Interviewer: The target is the KTSC domain-containing protein from Senegalimassilia anaerobia, and the sequence shown may be one domain of it. The binder is a nanobody, and both chains are numbered sequentially from their first residue.
Target sequence: MVETPQSSQIESAGHKDNILHVLFRSGALYAYYGVPKPLFIDLINDSSPKGYLSKHIEKSYPYKRLY
Starting nanobody, the first parent: QVKLQQSGGGLVQPGGSLRLSCAASESVDNVYGMGWYRQAPGNQRELVATIFDDGEIIYADSVKGRFTISRDNAKNTVYLQMNNLEPGDTAVYYCNLIIASRGYFGRSYWGQGTQVTVSS

The predicted pose of the binder on its target:
Amino acid sequence: MVETPQSSQIESAGHKDNILHVLFRSGALYAYYGVPKPLFIDLINDSSPKGYLSKHIEKSYPYKRLY
Amino acid sequence: QVKLQQSGGGLVQPGGSLRLSCAASESVDNVYGMGWYRQAPGNQRELVATIFDDGEIIYADSVKGRFTISRDNAKNTVYLQMNNLEPGDTAVYYCNLIIASRGYFGRSYWGQGTQVTVSS
Repeated sequence: MVETPQSSQIESAGHKDNILHVLFRSGALYAYYGVPKPLFIDLINDSSPKGYLSKHIEKSYPYKRLY
Repeated sequence: QVKLQQSGGGLVQPGGSLRLSCAASESVDNVYGMGWYRQAPGNQRELVATIFDDGEIIYADSVKGRFTISRDNAKNTVYLQMNNLEPGDTAVYYCNLIIASRGYFGRSYWGQGTQVTVSS
């Protein structure tokens, strides 16, 4: 089962054990697997976090919508 | 409310050294990492160094071997030792604290900035 990540803005994100969780303002929650720590700090500190996610994470790491 | 207080910048000649400090106003739970960014006029803010909660450290390629990041957990303080400074290191340096609750809630906090100027 593959779902496309939401197009809405990011509400929050967290990272532990190379799993990136992204909560979108729509209420959707996604997990991205195998994401290294430097990409998380770049995401959190980027001027356009949704753009960063789309360009650098969604295309390179497997993911799953959790809610 | 966490506040980050920076100190230690200034004017230095090429080849000189400076030590930057950044103290959190209180003890903080769920620290993901602390680090330093810099921004020169007309440029985007760039990562300099980060020390993560597990002790892993990353540096920008341009500062490897010259800059050393360290952390004193007892003082809630991160330091940046900058050696062999070059004119290209001239920038405002910003401390960054990232807190991430397990799972979902990363937050980023920034210090006020300190000017480092390398000039002969």

Designer: Every structure discussed here is modelled, and every verdict on binding is computed from those models; nothing has been measured.

Interviewer: Start with Asp54Pro. What does it do to the parent?

Designer: The modelled interface deteriorates, so the parent stays. Asp54 sits in CDR2 and forms a salt bridge with the target's Lys37. With proline there, the mutant can't be placed reliably. Proline carries no charge and also stiffens the backbone; either could plausibly contribute, and the contacts don't say which.

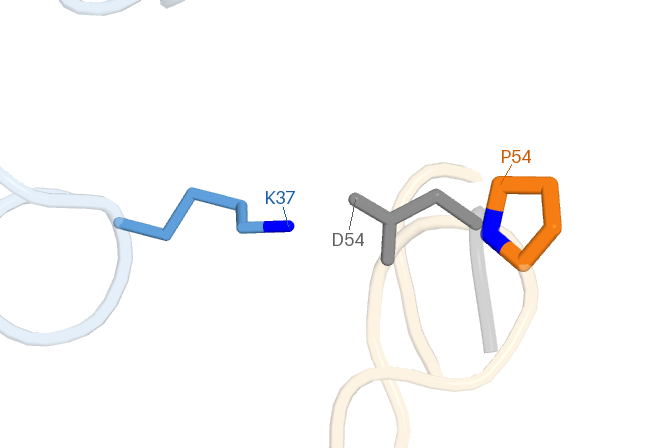
Asp54Pro in close-up beside the target's Lys37, with the old side chain gray, the new one orange and the target blue. The close-ups each come from a single predicted structure, whose polar contacts are dashed; some don't hold up in repeat predictions, and the text doesn't count them.

Interviewer: Next, three CDR3 edits together: Asn96Asp, Ala100Asn and Gly106Leu.

Designer: That combination is predicted to be heavily damaging, and the parent is kept. In the parent, Asn96 hydrogen-bonds to the target's Asn45, Ala100 packs against Phe40, and Gly106 pairs backbone to backbone with Ala13. None of these contacts can be read with confidence in the mutant. Leucine's bulk beside that backbone pairing may be one problem, but the edits came together, so the blame can't be divided.

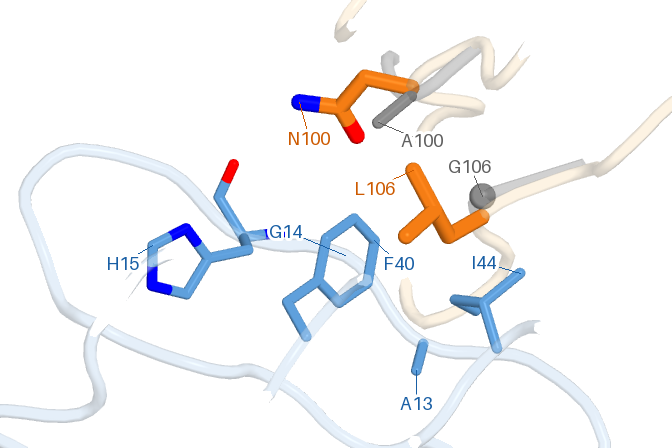
Gly106Leu and Ala100Asn, with the target's Ala13, Gly14, His15, Phe40 and Ile44.

Interviewer: Now a single edit in CDR3, Ser108Thr.

Designer: It is predicted to be severely damaging, and the parent stands. Ser108 hydrogen-bonds to the target's Asn45. Threonine keeps the hydroxyl and adds only a methyl group, yet the model finds no dependable position for it. The inference is that space is short here, so that even a small addition costs a lot.

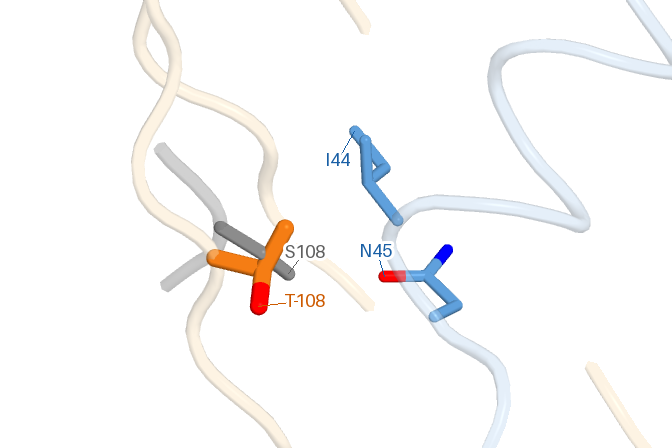
Ser108Thr near the target's Ile44 and Asn45.

Interviewer: Then Met34Arg in CDR1, Ile58Asp in CDR2 and Ala100Leu in CDR3, all at once.

Designer: The modelled interface improves greatly, and this mutant becomes the parent. The edited residues don't explain it themselves. Position 34 has no steady target contact before or after, Asp58 makes only a light contact with Pro38 where Ile58 packed against it, and Leu100 likewise loosens its hold on Phe40. Elsewhere, the binder's Phe52 now packs on Pro38 and Phe105 on Ala13, while Tyr104 lets go of Leu29. Perhaps the aromatic residues settle better, but no single edit can take the credit.

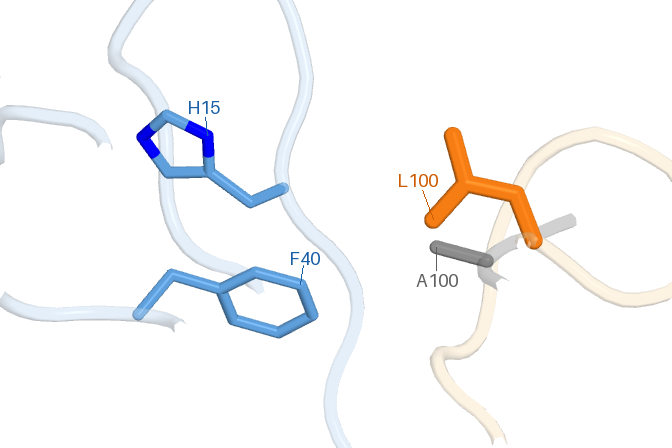
Ala100Leu near the target's His15 and Phe40.

Interviewer: On that new parent, Phe105Pro.

Designer: Heavily damaging, by prediction, so it isn't carried forward. Phe105, in CDR3, lays its ring against the target's Ser12 and Ala13. The proline mutant yields no trustworthy pose. Proline is smaller and has no aromatic ring, which probably leaves this surface poorly covered.

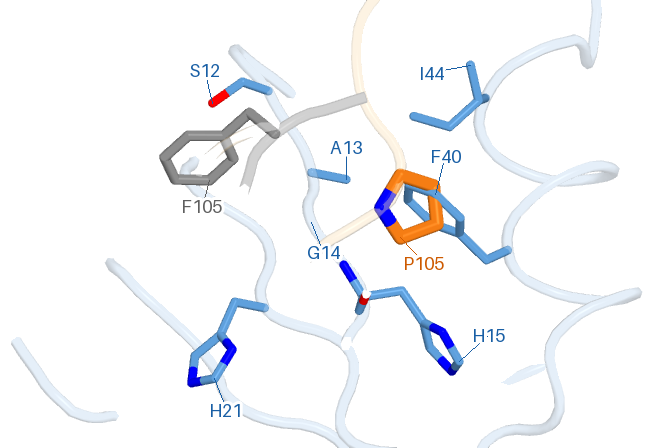
Phe105Pro with surrounding target residues, including Ser12, Ala13, Gly14 and His21.

Interviewer: What about Ile98Trp?

Designer: The modelled interface deteriorates sharply, and the parent remains. Ile98 is a CDR3 residue packed against two target isoleucines, Ile41 and Ile44. Tryptophan is greasy too, but much larger, and its placement can't be trusted. A likely reading is that the pocket suits a compact side chain.

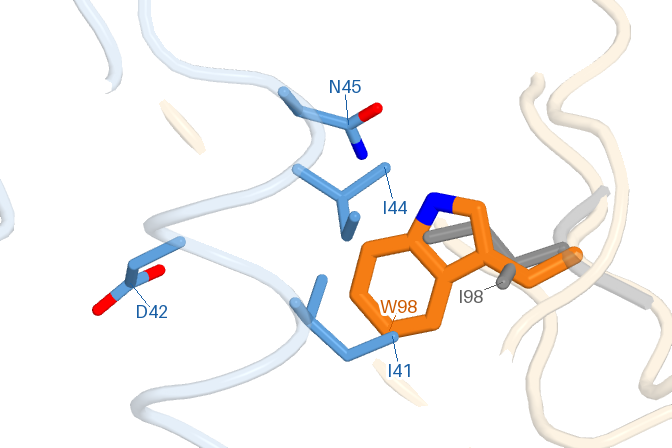
Ile98Trp beside the target's Ile41, Asp42, Ile44 and Asn45.

Interviewer: Back to position 108, this time with Ser108Tyr.

Designer: This edit is predicted to be very damaging, leaving the parent unchanged. Serine's hydrogen bond to the target's Asn45 is again the contact at stake, and the model can't settle the tyrosine. Tyrosine also has a hydroxyl, but on a large ring, so size looks like the trouble, as it did with threonine.

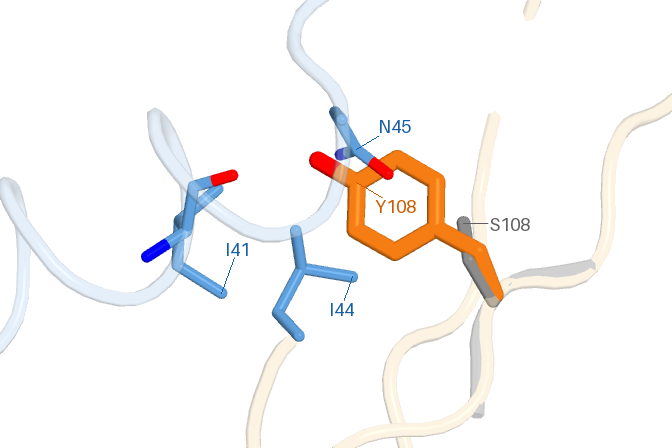
Ser108Tyr near the target's Ile41, Ile44 and Asn45.

Interviewer: Three edits again: Asp58Glu, Asn96Gln and Ser108Ala.

Designer: Together they are predicted to be strongly damaging, and the parent holds. Asp58 only grazes the target's Pro38, whereas Asn96 and Ser108 both hydrogen-bond to Asn45. The mutant's contacts are too uncertain to interpret. Alanine can't make a side-chain hydrogen bond, which may matter, though the other two edits could share the blame.

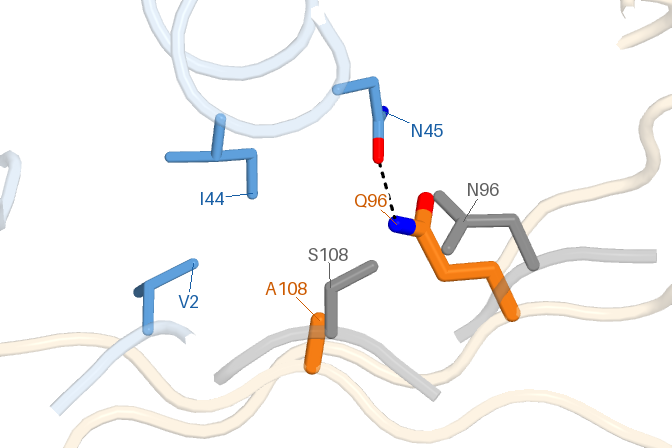
Asn96Gln and Ser108Ala near the target's Val2, Ile44 and Asn45.

Interviewer: And Phe105Leu?

Designer: The modelled interface becomes far worse, so the parent keeps its phenylalanine. Where Phe105 packs on the target's Ser12 and Ala13, leucine touches them, and Gly14, only lightly. Tyr104 gains a backbone-to-backbone hydrogen bond with Gly14, but Tyr37 loses its packing on Asn45. Leucine is greasy but not aromatic, which suggests that the ring itself matters.

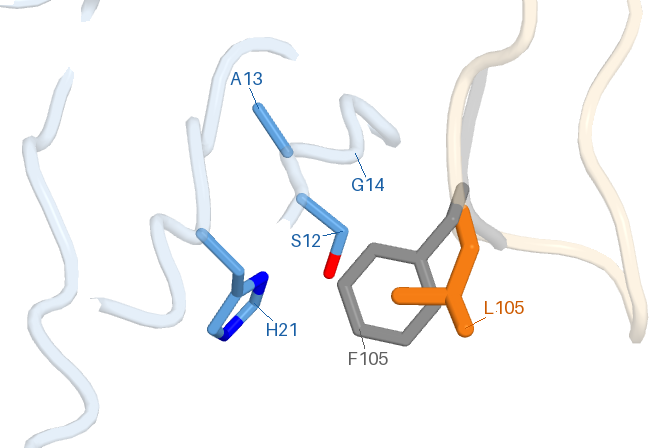
Phe105Leu against the target's Ser12, Ala13, Gly14 and His21.

Interviewer: Turn to CDR1, with Gly33Ser.

Designer: This one is predicted to be advantageous, a clear gain though not a dramatic one, and the mutant becomes the parent. Gly33 has no steady target contact, and Ser33 adds just a faint one with Ile41. That is too little to explain the improvement, so the cause stays open.

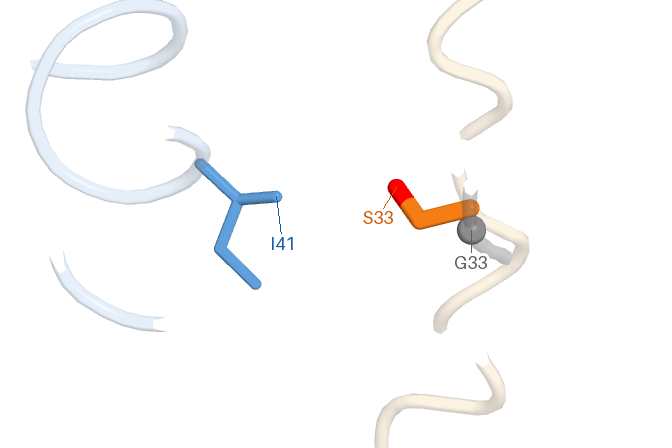
Gly33Ser near the target's Ile41.

Interviewer: With Ser33 in the parent, try Tyr32Phe, Ile98Val and Tyr104Gly together.

Designer: The combination is predicted to be highly damaging and is dropped. Tyr32, in CDR1, hydrogen-bonds to the target's His15 and packs on His15, Lys37, Phe40 and Ile41; phenylalanine keeps only the last three. Val98 retains its packing on Ile41 and Ile44. Tyr104, in CDR3, had packed on Gly14, His15 and His21 and hydrogen-bonded to His21, whereas Gly104 merely brushes Met1. Glycine has no side chain to replace those contacts, but this mutant can't separate that loss from the one at position 32.

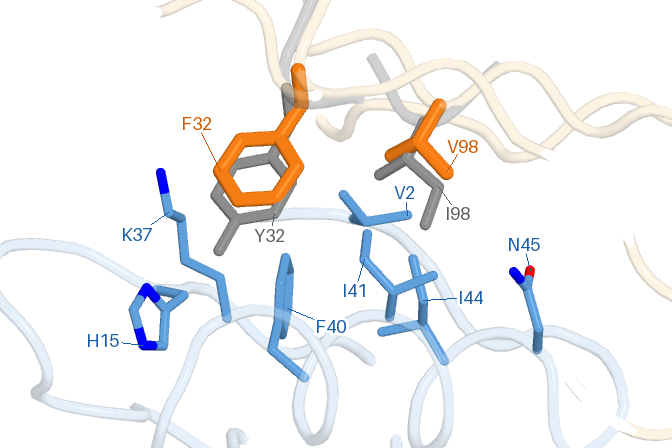
Tyr32Phe and Ile98Val with target residues including His15, Lys37, Phe40, Ile41 and Ile44.

Interviewer: Next, Phe52Met, Ile98Leu and Tyr104Thr.

Designer: Again the modelled interface deteriorates badly, and the parent is untouched. Phe52, in CDR2, packs on the target's Lys37, Pro38 and Ile41, next to the patch that Ile98 covers, while Tyr104 holds His21 and its neighbours. No reliable pose emerges for the mutant. Two aromatic rings disappear at once, a plausible cause, but the three effects can't be told apart.

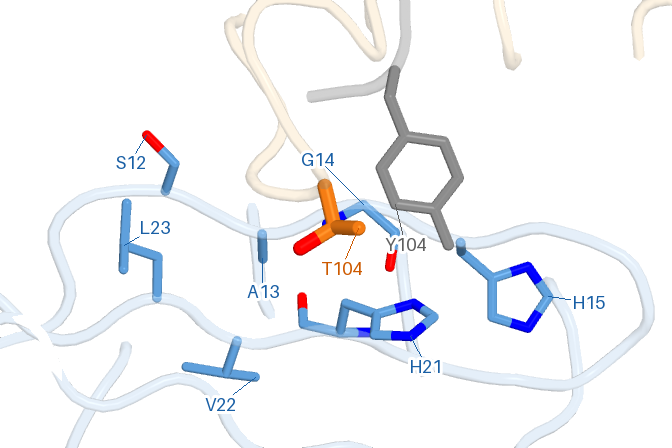
Tyr104Thr with the target's Ser12, Ala13, Gly14, His15 and His21 among the residues drawn.

Interviewer: How about Tyr32Lys, Ser33Tyr and Tyr104Arg?

Designer: Severely damaging, according to the predictions, so the parent stays. The binder shifts on the target. Lys32 keeps only a slight contact with His15, Arg104 has no steady one, and Tyr33 does pack on Ile41. Asp53 gains a salt bridge with Lys37, Ile98 reaches Val2 and Phe105 reaches Met1. Against that, Glu56 loses its salt bridge with Lys37, Tyr37 its hydrogen bond to Asn45, and Phe52 its packing on Ile41. Replacing two aromatic residues with flexible charged ones may loosen the original fit, though Ser33Tyr could contribute as well.

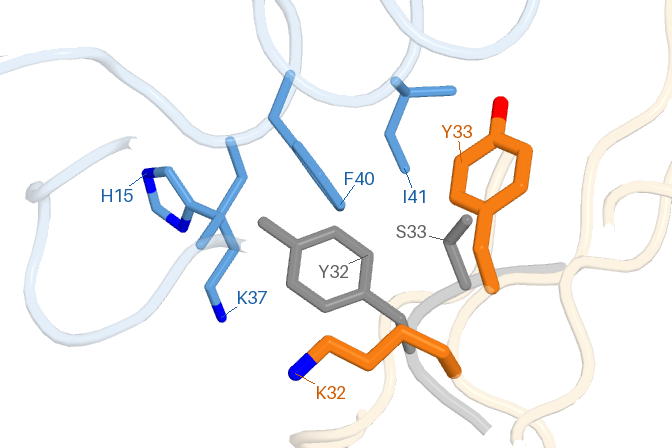
Tyr32Lys and Ser33Tyr near the target's His15, Lys37, Phe40 and Ile41.

Interviewer: Another trio: Tyr32Gly, Phe52Tyr and Phe105Met.

Designer: The mutant is predicted to be much worse than the parent and goes no further. All three positions pack on the target: Tyr32 around His15 and Phe40, Phe52 around Pro38, and Phe105 on Ser12 and Ala13. Their replacements can't be positioned confidently. Glycine removes a whole side chain and methionine removes a ring, so lost packing is a fair guess, without singling out one edit.

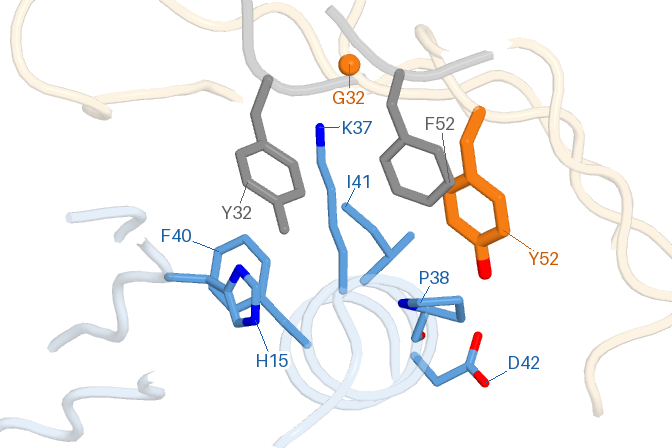
Phe52Tyr and Tyr32Gly with the target's His15, Lys37, Pro38, Phe40, Ile41 and Asp42.

Interviewer: Now Tyr32Phe alone.

Designer: Even alone, it is predicted to be strongly damaging, and the parent keeps Tyr32. Phe32 still packs on the target's His15, Lys37, Phe40 and Ile41, but the hydrogen bond to His15 is gone. Leu100 gains packing on Phe40, while Tyr37 loses its hydrogen bond to Asn45. Since the edit removes only a hydroxyl, that polar group appears to be important here.

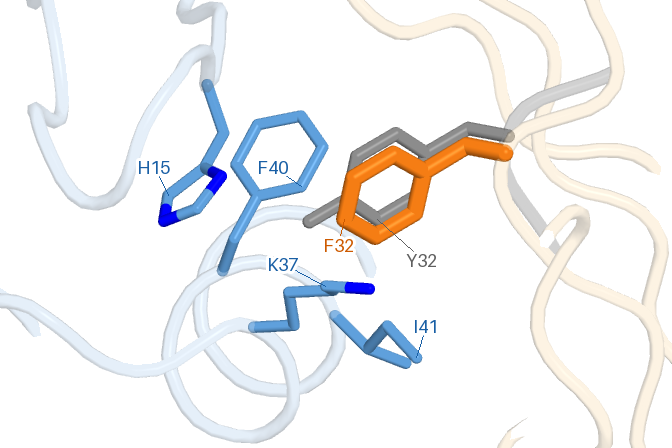
Tyr32Phe against the target's His15, Lys37, Phe40 and Ile41.

Interviewer: And Asp58Asn in CDR2?

Designer: The modelled interface deteriorates, plainly but less than in the harshest cases, so Asp58 stays. Both residues make the same light contact with the target's Pro38, which explains nothing. Asparagine is nearly the same size but uncharged, so the negative charge may be what helps.

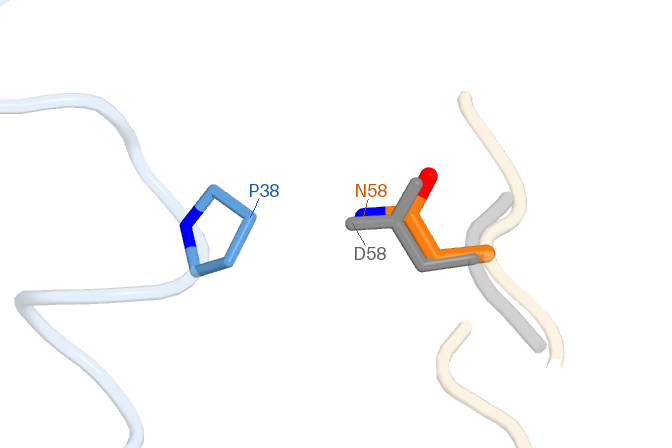
Asp58Asn beside the target's Pro38.

Interviewer: Three more together: Asp54Leu, Tyr104Asn and Phe105Tyr.

Designer: These are predicted to be tolerated: the result is about level with the parent, which is retained. Leu54 gives up the salt bridge and only skims the target's Lys37. Asn104 exchanges firm packing and a hydrogen bond to His21 for light touches on Ala13, Gly14 and His15. Tyr105 still packs on Ser12 and Ala13, presumably because it keeps an aromatic ring. One edit may be offsetting another, so none is shown to be neutral by itself.

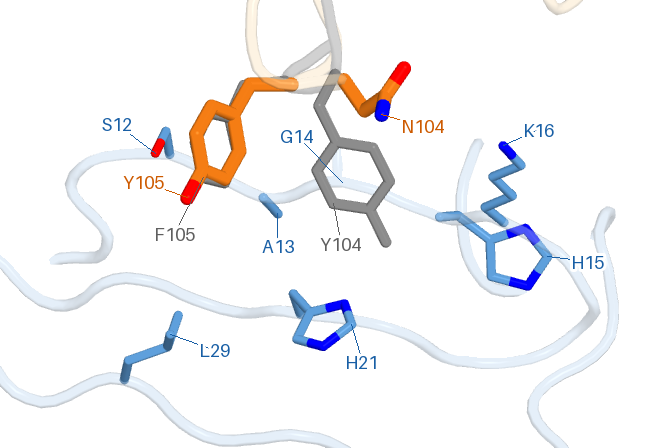
Phe105Tyr and Tyr104Asn with target residues including Ser12, Ala13, Gly14, His15 and His21.

Interviewer: Then Tyr32Lys, Ser33Arg and Gly106Asn.

Designer: The predictions call this combination extremely damaging, and the parent survives. The binder adopts a different pose altogether. Lys32 forms a salt bridge with the target's Glu11 and packs on Glu11 and Leu23; Arg33 packs on Gly27 and hydrogen-bonds to its backbone through its side chain. Asn106 has no steady contact, so the backbone pairing with Ala13 is lost. The new positive charges may favor the alternative site, but the edits can't be separated.

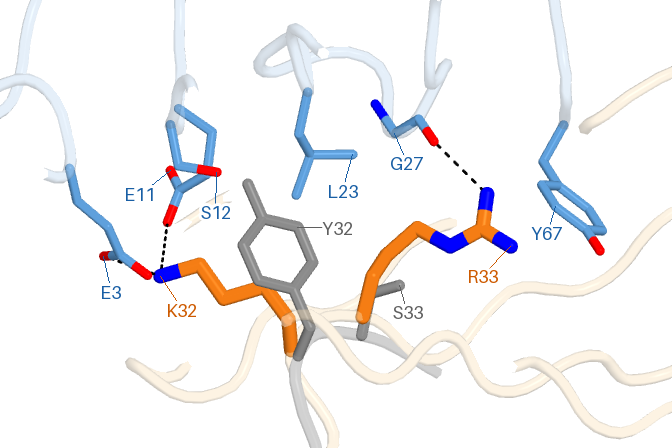
Tyr32Lys and Ser33Arg with target residues including Glu11, Leu23 and Gly27.

Interviewer: So which design ends up best?

Designer: The parent carrying Gly33Ser, Met34Arg, Ile58Asp and Ala100Leu. It is predicted to be far better than the starting nanobody, with moderate confidence in its modelled interface.
Final design: QVKLQQSGGGLVQPGGSLRLSCAASESVDNVYSRGWYRQAPGNQRELVATIFDDGEIDYADSVKGRFTISRDNAKNTVYLQMNNLEPGDTAVYYCNLIILSRGYFGRSYWGQGTQVTVSS

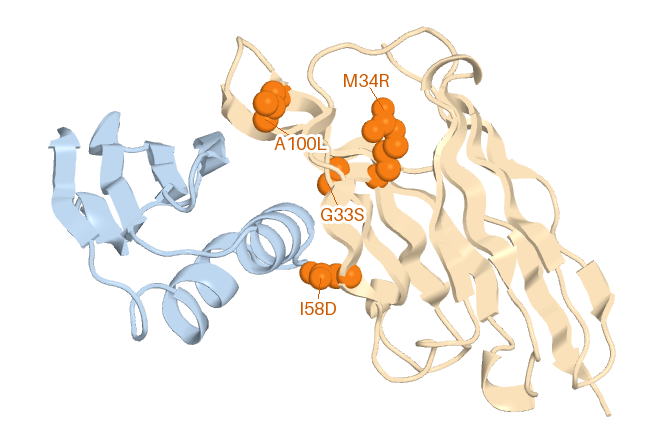
The whole final complex, with the target pale blue, the binder pale orange and the side chains that differ from the start shown as orange spheres.

Interviewer: What does this target want from a binder?

Designer: The predictions favor a tyrosine at 32, with both its ring and its hydroxyl, facing the target's His15, Lys37, Phe40 and Ile41. They favor a small serine at 108 beside Asn45, where both threonine and tyrosine fare badly alone. Position 105 wants an aromatic ring over Ser12 and Ala13: proline and leucine fail alone, while tyrosine is tolerated in company. At 98, keep a compact greasy residue against Ile41 and Ile44 and avoid tryptophan; valine and leucine were tried only within failing groups, so they remain open.

Near Lys37 and Pro38, aspartate is favored over asparagine at 58. At 54, avoid proline, though the tolerated leucine mutant suggests that the salt bridge isn't indispensable. Serine at 33 is favored over glycine, for reasons the contacts don't reveal. Phe52, Asn96 and Gly106 are best left alone, since every group that changed them did much worse, though none was tested singly. Tyr104 is less certain, because asparagine there was tolerated in one group. Above all, be wary of adding bulk in tight spots, or of trading the aromatic residues that hold this surface for flexible charged ones.